# Minibinder substitutions against a zinc-binding protein

The target is a zinc-binding protein, or possibly one domain of it.

Target sequence: MGEQAPCTCGSNEKNRLIFPCSGQANTGQISNQAAIQLSDEGYGSFVCTALLASGSESLAERARNVHEVVAIDGCGMDCARKIAEQAGVPVHQHLVVTDLGIEKNSSDRSFTKEQVESIVSAAWKGEGKIQESNSEKKVPSGGCGCSGNCS

Starting binder: SLEAFILYMKRRLAEKGFTAKDLADFMKEIRREAEAEGYSKAERKRIFIAVYNFYLAAREGRPSMSN

Modelled complex:
Amino acid sequence: MGEQAPCTCGSNEKNRLIFPCSGQANTGQISNQAAIQLSDEGYGSFVCTALLASGSESLAERARNVHEVVAIDGCGMDCARKIAEQAGVPVHQHLVVTDLGIEKNSSDRSFTKEQVESIVSAAWKGEGKIQESNSEKKVPSGGCGCSGNCS
Amino acid sequence: SLEAFILYMKRRLAEKGFTAKDLADFMKEIRREAEAEGYSKAERKRIFIAVYNFYLAAREGRPSMSN
Repeated sequence: MGEQAPCTCGSNEKNRLIFPCSGQANTGQISNQAAIQLSDEGYGSFVCTALLASGSESLAERARNVHEVVAIDGCGMDCARKIAEQAGVPVHQHLVVTDLGIEKNSSDRSFTKEQVESIVSAAWKGEGKIQESNSEKKVPSGGCGCSGNCS
Repeated sequence: SLEAFILYMKRRLAEKGFTAKDLADFMKEIRREAEAEGYSKAERKRIFIAVYNFYLAAREGRPSMSN
């Protein structure tokens, strides 16, 4: 996948991949629906976490080359985050459904639209961002015409 | 028009503020109002992206700081 001029500062779908855990409990199902809604809203591209876990090198390479990787886990087992790490894919934003006060229930998978929307809103406002505590550098990398972080 | 709606949403966000909480709270209103206006899924995506980019620009102090 040779990249044409990939600097698309206004387009998040090409610059962000979203890996939900999609586990069997209600909170895992919420992670899956949140990934769908974020993709529908243009936050990023929903991708198959199971494909990454099964060893797809093409997906892993794509994920290593995007601007941000988002992992959405249903609970603190962190399955989606661990799958990404095992494939050599850094995670830039990590959201955990139970951290937003939604109780895990493995026997009743029901959830509300409002629960899904709370995760979606958390993503848009930047909750769970990892390792960017001082993102302002003295020289904003310039090279492609936006802040220079385009690959 | 979609462009007028986007401009209106940007103005309302500016009136609320530019904290992450302000954006998150306002996103709920955008979803409801865009749906009520009957915008398609593609049009709603354009609205979200435009408002989010406006929010990012405002947080960065454009045009005086960075893109």

All structures and binding outcomes described here are computed predictions, not measurements.

## Around target Glu41 and behind the binding face

Design 1 makes two substitutions in the starting binder, R31L and K45A. Arg31, on helix 2, forms a salt bridge with target Glu41, rests against Glu117 and hydrogen bonds to Ser121. Lys45, on helix 3, lies along target Asp40, Glu41 and Gly42 and pairs with Glu13. After these changes, the predicted affinity is lower, and the start remains the working design. The variant has no reliable placement. Losing two positive charges beside an acidic surface is a likely cause, though their effects cannot be separated.

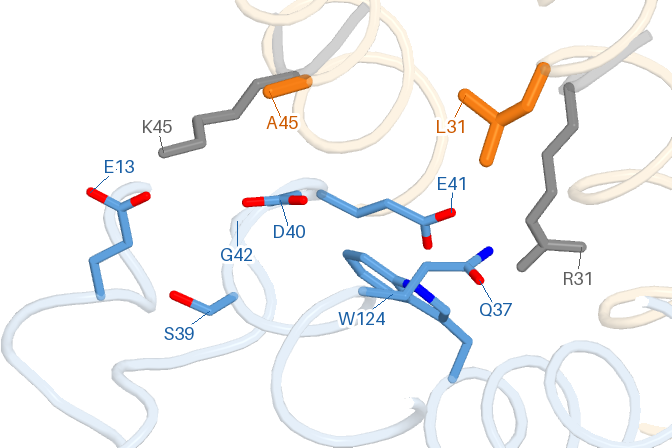
R31L and K45A overlaid on the earlier pose near target Glu13, Asp40 and Glu41, with old side chains gray, new ones orange and target residues blue. Only one of the repeated predictions is pictured each time, with dashes for its possible hydrogen bonds; only those that persist from model to model count as bonds in the text.

Design 2 combines Y8K on helix 1 with F26I on helix 2. Neither original residue keeps a steady contact with the target. This variant is predicted to be a far stronger binder and becomes the working design, carrying both substitutions forward. Lys8 and Ile26 make no steady target contact either, so their contacts do not explain the gain. One or both may alter how the binder's helices sit together.

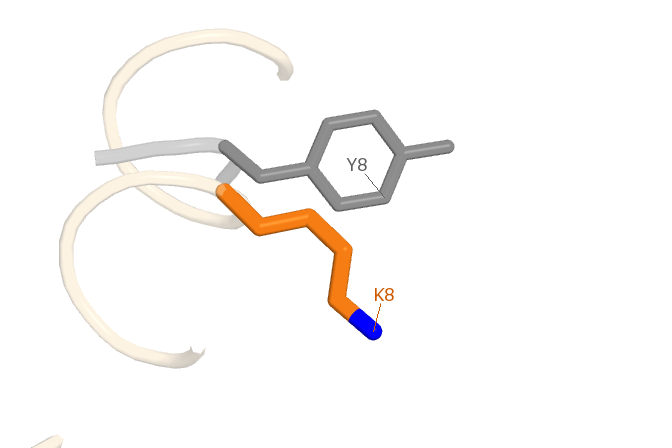
Y8K, with no target residue near enough to be drawn.

Design 3 introduces K45H. In the working design, Lys45 lies against target Asp40, Glu41 and Gly42. The predicted effect on binding is unfavorable. The binder shifts, and His45 keeps only the contact with target Gly42. Histidine is shorter and mostly uncharged, so it probably suits this acidic helix end less well than lysine.

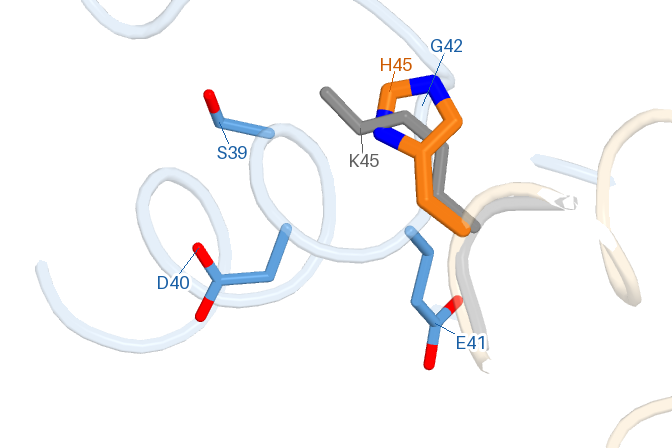
K45H near target Asp40, Glu41 and Gly42, with the old binder overlaid on the new pose.

Design 4 pairs R31F with I49D. Arg31 engages target Glu41, Glu117 and Ser121, while Ile49 on helix 3 covers target Gly42. After both substitutions, the computed affinity is far lower. No dependable bound arrangement emerges. Phenylalanine cannot form arginine's salt bridge, and aspartate brings negative charge toward an already acidic region, so either could contribute.

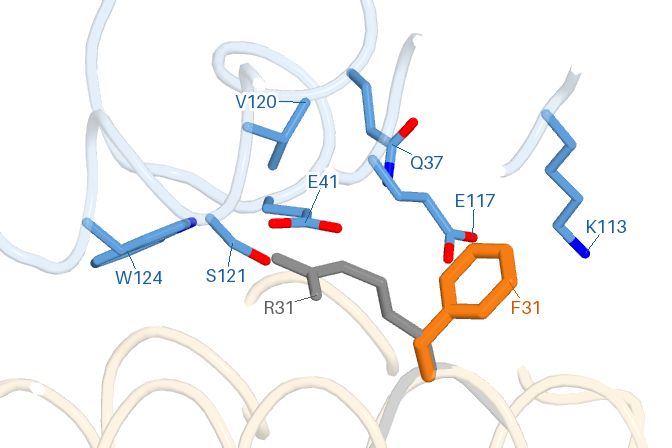
R31F overlaid on the earlier pose, near target Glu41, Glu117 and Ser121.

Design 5 makes K45N, replacing the lysine that spans target Asp40, Glu41 and Gly42. This variant is expected to be a much weaker binder than the working design. Asn45 makes a hydrogen bond to the backbone of target Asp40 but loses the broader packing. That bond apparently cannot make up for lysine's reach and positive charge.

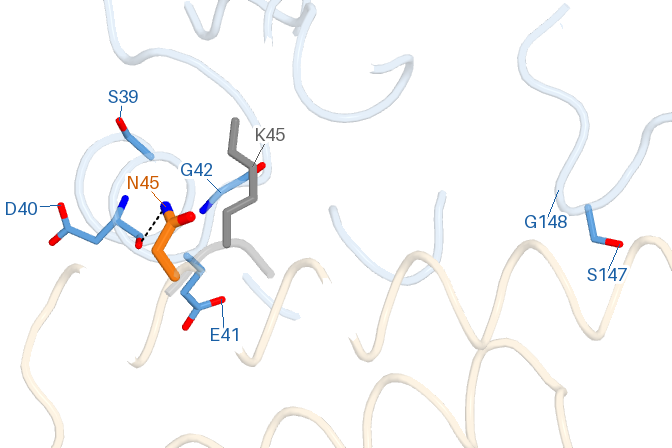
K45N beside target Ser39, Asp40, Glu41 and Gly42.

Design 6 combines K45N with L56K. Lys45 contacts target Asp40 through Gly42, whereas Leu56, farther along helix 3, has no steady target partner. The prediction for the pair is strongly unfavorable. The binder's position is too uncertain to assign contacts. K45N alone already gives a large loss, so the result says little about Lys56.

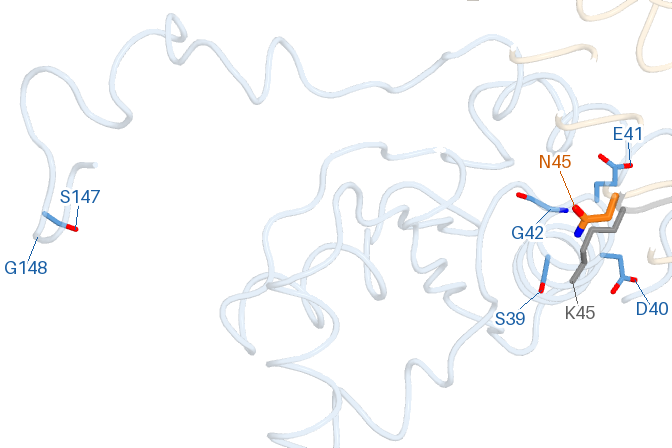
K45N in design 6, with target Asp40, Glu41 and Gly42.

## Around target Trp124

Design 7 introduces L23Y on helix 2, where Leu23 only grazes target Trp124. After L23Y, the modelled affinity is far lower. There is no trustworthy pose to show why. A tyrosine ring may be too bulky for this spot, crowding either the tryptophan or the binder's own helices.

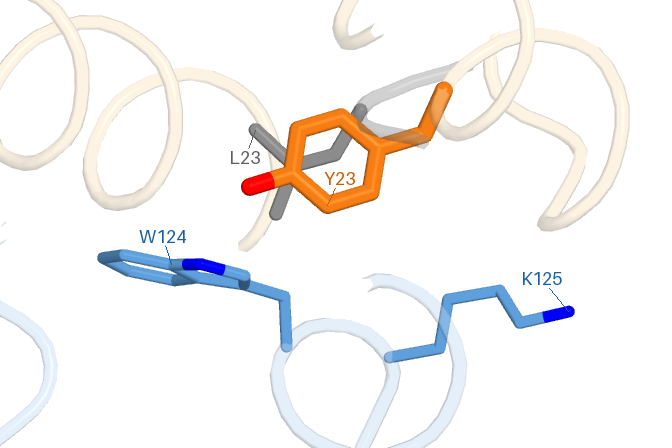
L23Y beside target Trp124 and Lys125.

Design 8 makes F48Y and L56F on helix 3. Phe48 sits against target Glu41 and Trp124, while Leu56 has no lasting target contact. The variant is predicted to bind much more weakly than the working design. Tyr48 keeps target Glu41 but loses Trp124, Phe56 finds no steady partner, and binder Ile49 gains a contact with target Ser11. The added hydroxyl may push the ring away from the tryptophan, although L56F could share responsibility.

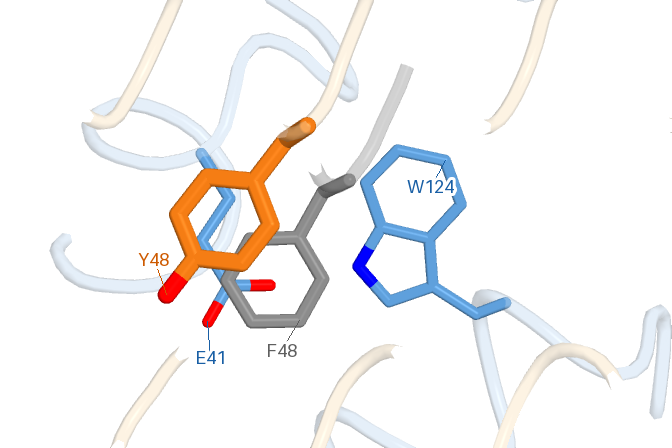
F48Y with target Glu41 and Trp124.

Design 9 carries F48D alone, replacing the ring that meets target Glu41 and Trp124. Its computed effect on binding is strongly unfavorable. The binder cannot be placed with confidence. Aspartate offers the tryptophan little nonpolar surface and would put a negative charge beside the glutamate, both plausible reasons for the loss.

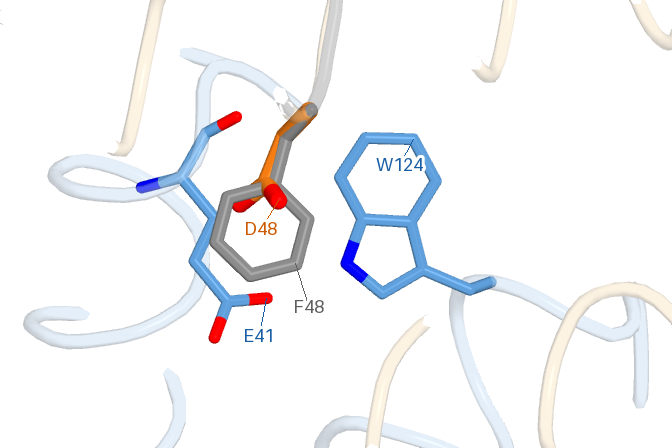
F48D overlaid on the earlier pose, with target Glu41 and Trp124.

Design 10 combines M27Q and R31F, a turn apart on helix 2. Met27 lies against target Trp124, and Arg31 reaches target Glu41, Glu117 and Ser121. With both changes, the predicted affinity is far lower. No clear pose results. The pair puts a polar group at a hydrophobic contact and a hydrophobic ring at a charged one, and either mismatch may matter.

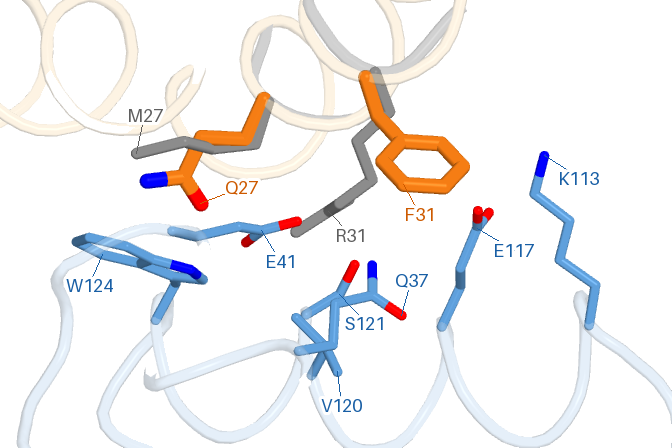
M27Q and R31F overlaid on the earlier pose, near target Glu41, Glu117, Ser121 and Trp124.

Design 11 pairs M27E with L56F. Of the two original residues, only Met27 steadily touches the target, at Trp124. This variant is modelled as a much weaker binder than the working design, and its placement is uncertain. Burying a carboxylate against the tryptophan is probably costly. However, L56F appears in both this design and design 8 and is never tested alone, so it cannot be assumed harmless.

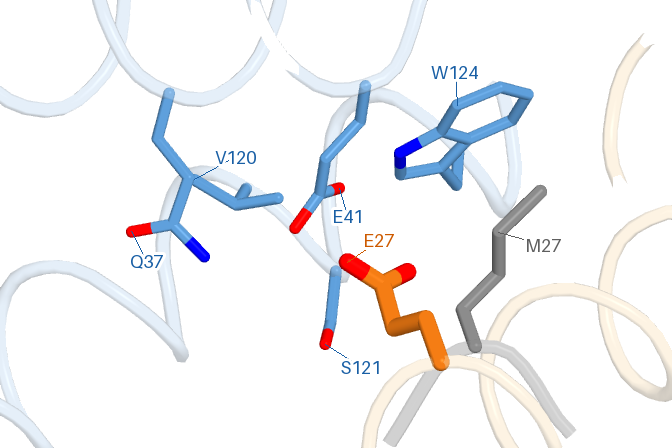
M27E near target Glu41, Val120, Ser121 and Trp124.

## Target Lys125 and the length of binder helix 2

Design 12 makes A20D and L23N near the beginning of helix 2. Ala20 rests on target Lys125, and Leu23 brushes target Trp124. The predicted effect is strongly unfavorable. Asp20 still touches target Lys125 but forms no salt bridge, while Asn23 hydrogen bonds to the backbone of target Trp124. The two polar groups may give up more in contact with water than they recover at the interface, or the binder's own packing may need the leucine.

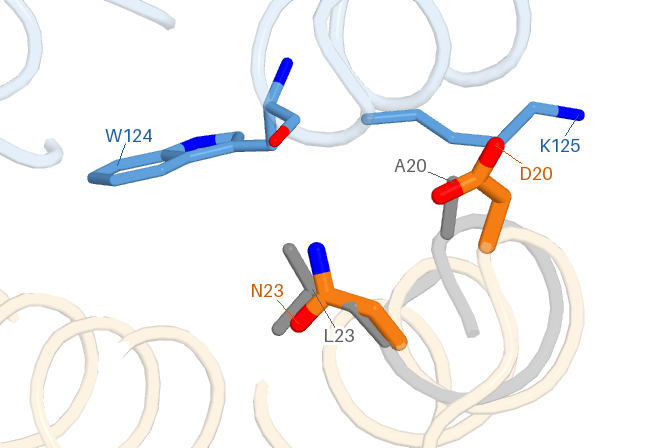
A20D and L23N beside target Trp124 and Lys125.

Design 13 introduces A20E at the alanine that meets target Lys125. After A20E, the expected affinity is lower. Glu20 lies against the lysine without forming a salt bridge, and the binder shifts. Neither acid tried at position 20 pairs with the nearby charge, which suggests that this site suits a small side chain in close contact.

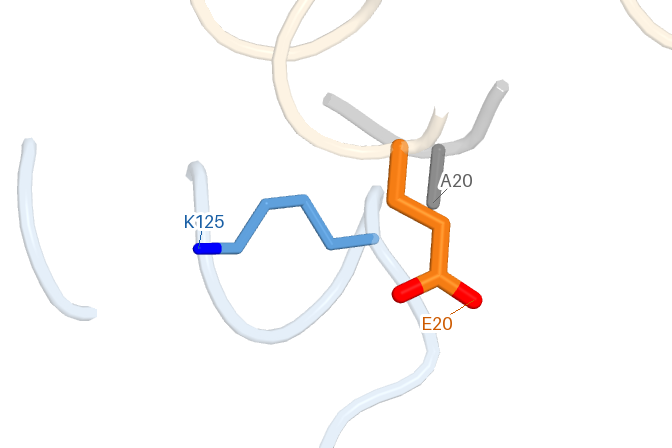
A20E next to target Lys125.

Design 14 combines E35W with K45N. Glu35 on helix 2 forms a salt bridge with target Lys113, and Lys45 runs along target Asp40, Glu41 and Gly42. The variant is computed to be a far weaker binder than the working design. It has no well-defined pose. Tryptophan cannot preserve the salt bridge, but K45N is damaging enough alone that the cost of E35W remains unknown.

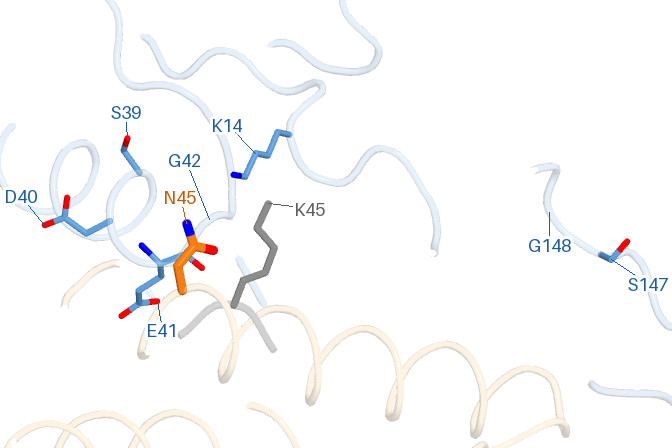
K45N in design 14, near target Lys14, Asp40, Glu41 and Gly42.

Design 15 makes M27I and N53Q. Met27 contacts target Trp124, while Asn53 on helix 3 only just reaches target Glu13. The prediction for this pair is unfavorable. Ile27 still meets the tryptophan, and Gln53 lightly touches target Ser11. These similar contacts do little to explain the loss, though branched isoleucine may fit the ring less closely than methionine.

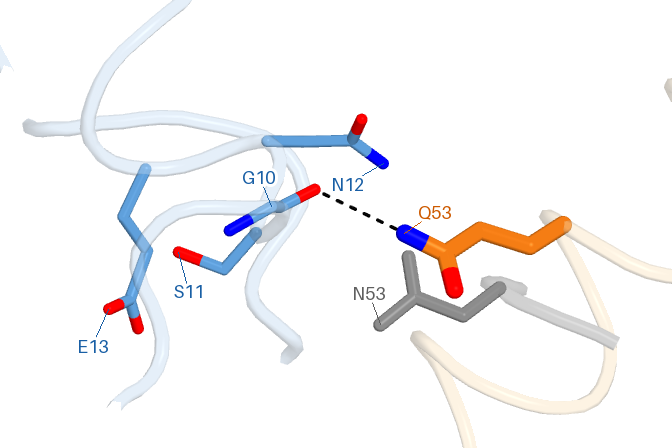
N53Q near target Gly10, Ser11, Asn12 and Glu13.

Design 16 introduces K21E on helix 2, where Lys21 has no steady target contact. After K21E, the predicted affinity is higher, and this becomes the working design. Glu21 forms a salt bridge with target Lys125. Reversing the charge probably replaces some repulsion with attraction while leaving the packing of binder Ala20 intact. The contrast with A20E suggests that an acid must be at the proper distance and angle to benefit from this lysine.

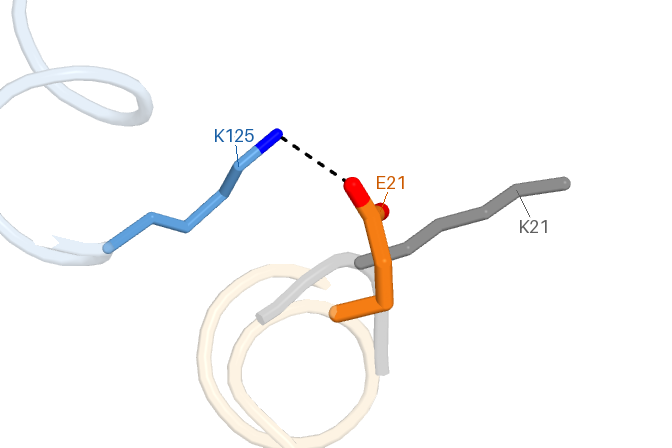
K21E next to target Lys125.

Design 17 makes R31Y. In the new working design, Arg31 pairs with target Glu41 and rests against Glu117. The variant is predicted to be a much weaker binder. The pose shifts, and Tyr31 meets target Gln37 instead. Binder Leu23 and Ala24 gain packing with target Trp124, and binder Arg32 pairs with target Glu117. Meanwhile, binder Lys41 loses its packing with target Asp40, as does binder Lys45 with target Glu13 and Glu41. Arg31 thus appears to help position both helices on the acidic surface.

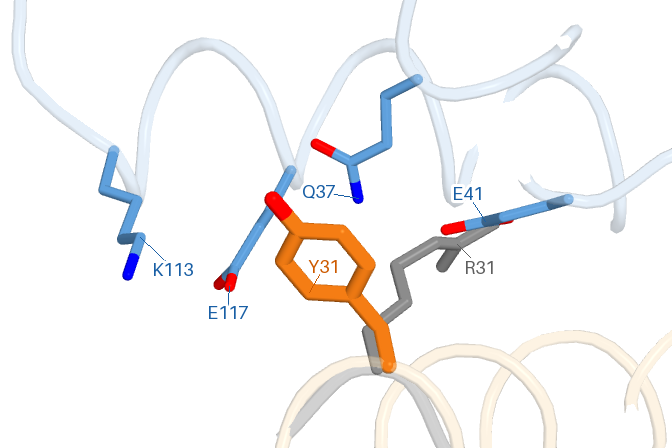
R31Y near target Gln37, Glu41, Lys113 and Glu117, with the old binder overlaid on the new pose.

Design 18 carries M27I alone, changing the methionine that lies against target Trp124. The modelled effect on binding is unfavorable. Ile27 keeps that contact, and binder Arg31 regains a hydrogen bond to target Ser121, so no lost contact accounts for the result. Methionine's flexible chain may follow the ring more closely, and isoleucine's branching near the backbone is also less suited to a helix.

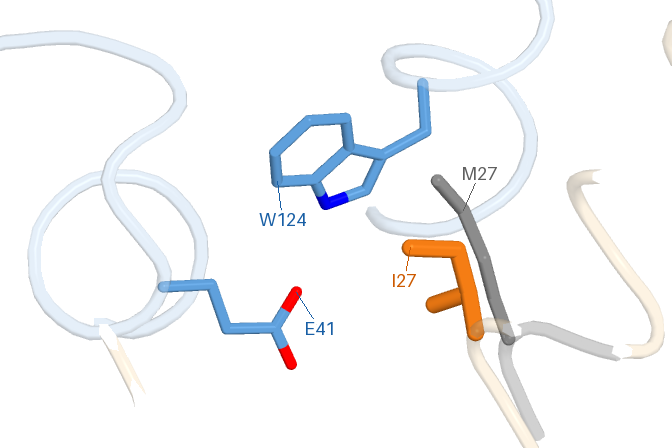
M27I with target Glu41 and Trp124.

## The whole interface

The best design overall is design 16, which carries Y8K, K21E and F26I. It is predicted to bind far more strongly than the start, and its interface is modelled with confidence.

Final binder: SLEAFILKMKRRLAEKGFTAEDLADIMKEIRREAEAEGYSKAERKRIFIAVYNFYLAAREGRPSMSN

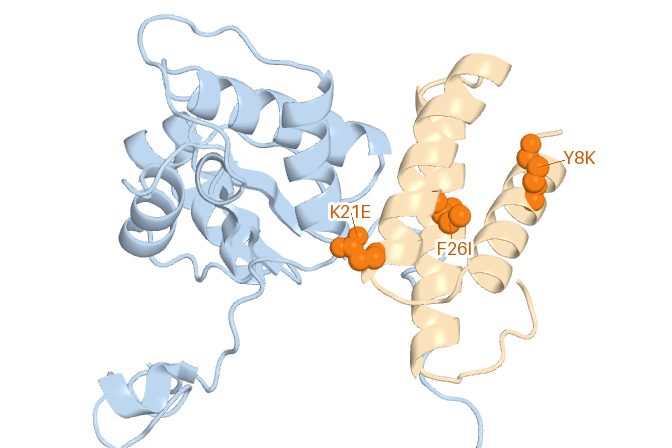
The final complex, with the target pale blue, the binder pale orange and the Y8K, K21E and F26I side chains as orange spheres.

The predictions favor long, positive side chains facing the target's acidic surface. Binder Arg31 pairs with target Glu41, binder Lys41 with target Asp40, and binder Lys45 with target Glu13 while also covering Asp40 through Gly42. Every design that replaces Arg31 or Lys45 fares worse, even when new contacts appear.

Around target Trp124, they favor closely fitting hydrophobic groups: flexible Met27 and aromatic Phe48 on the binder, joined by Tyr52, which is never varied. At target Lys125, they favor small alanines at binder positions 20 and 24 and a glutamate at 21. Away from the interface, binder Lys8 and Ile26 are favored as a pair, with their separate contributions unknown.

The predictions argue against shorter, neutral residues at binder position 45, aromatic rings at 23 or 31, isoleucine at 27, and acids at 20 or 48. Polar replacements for Met27 and Ile49 also look risky, although that evidence comes only from paired substitutions.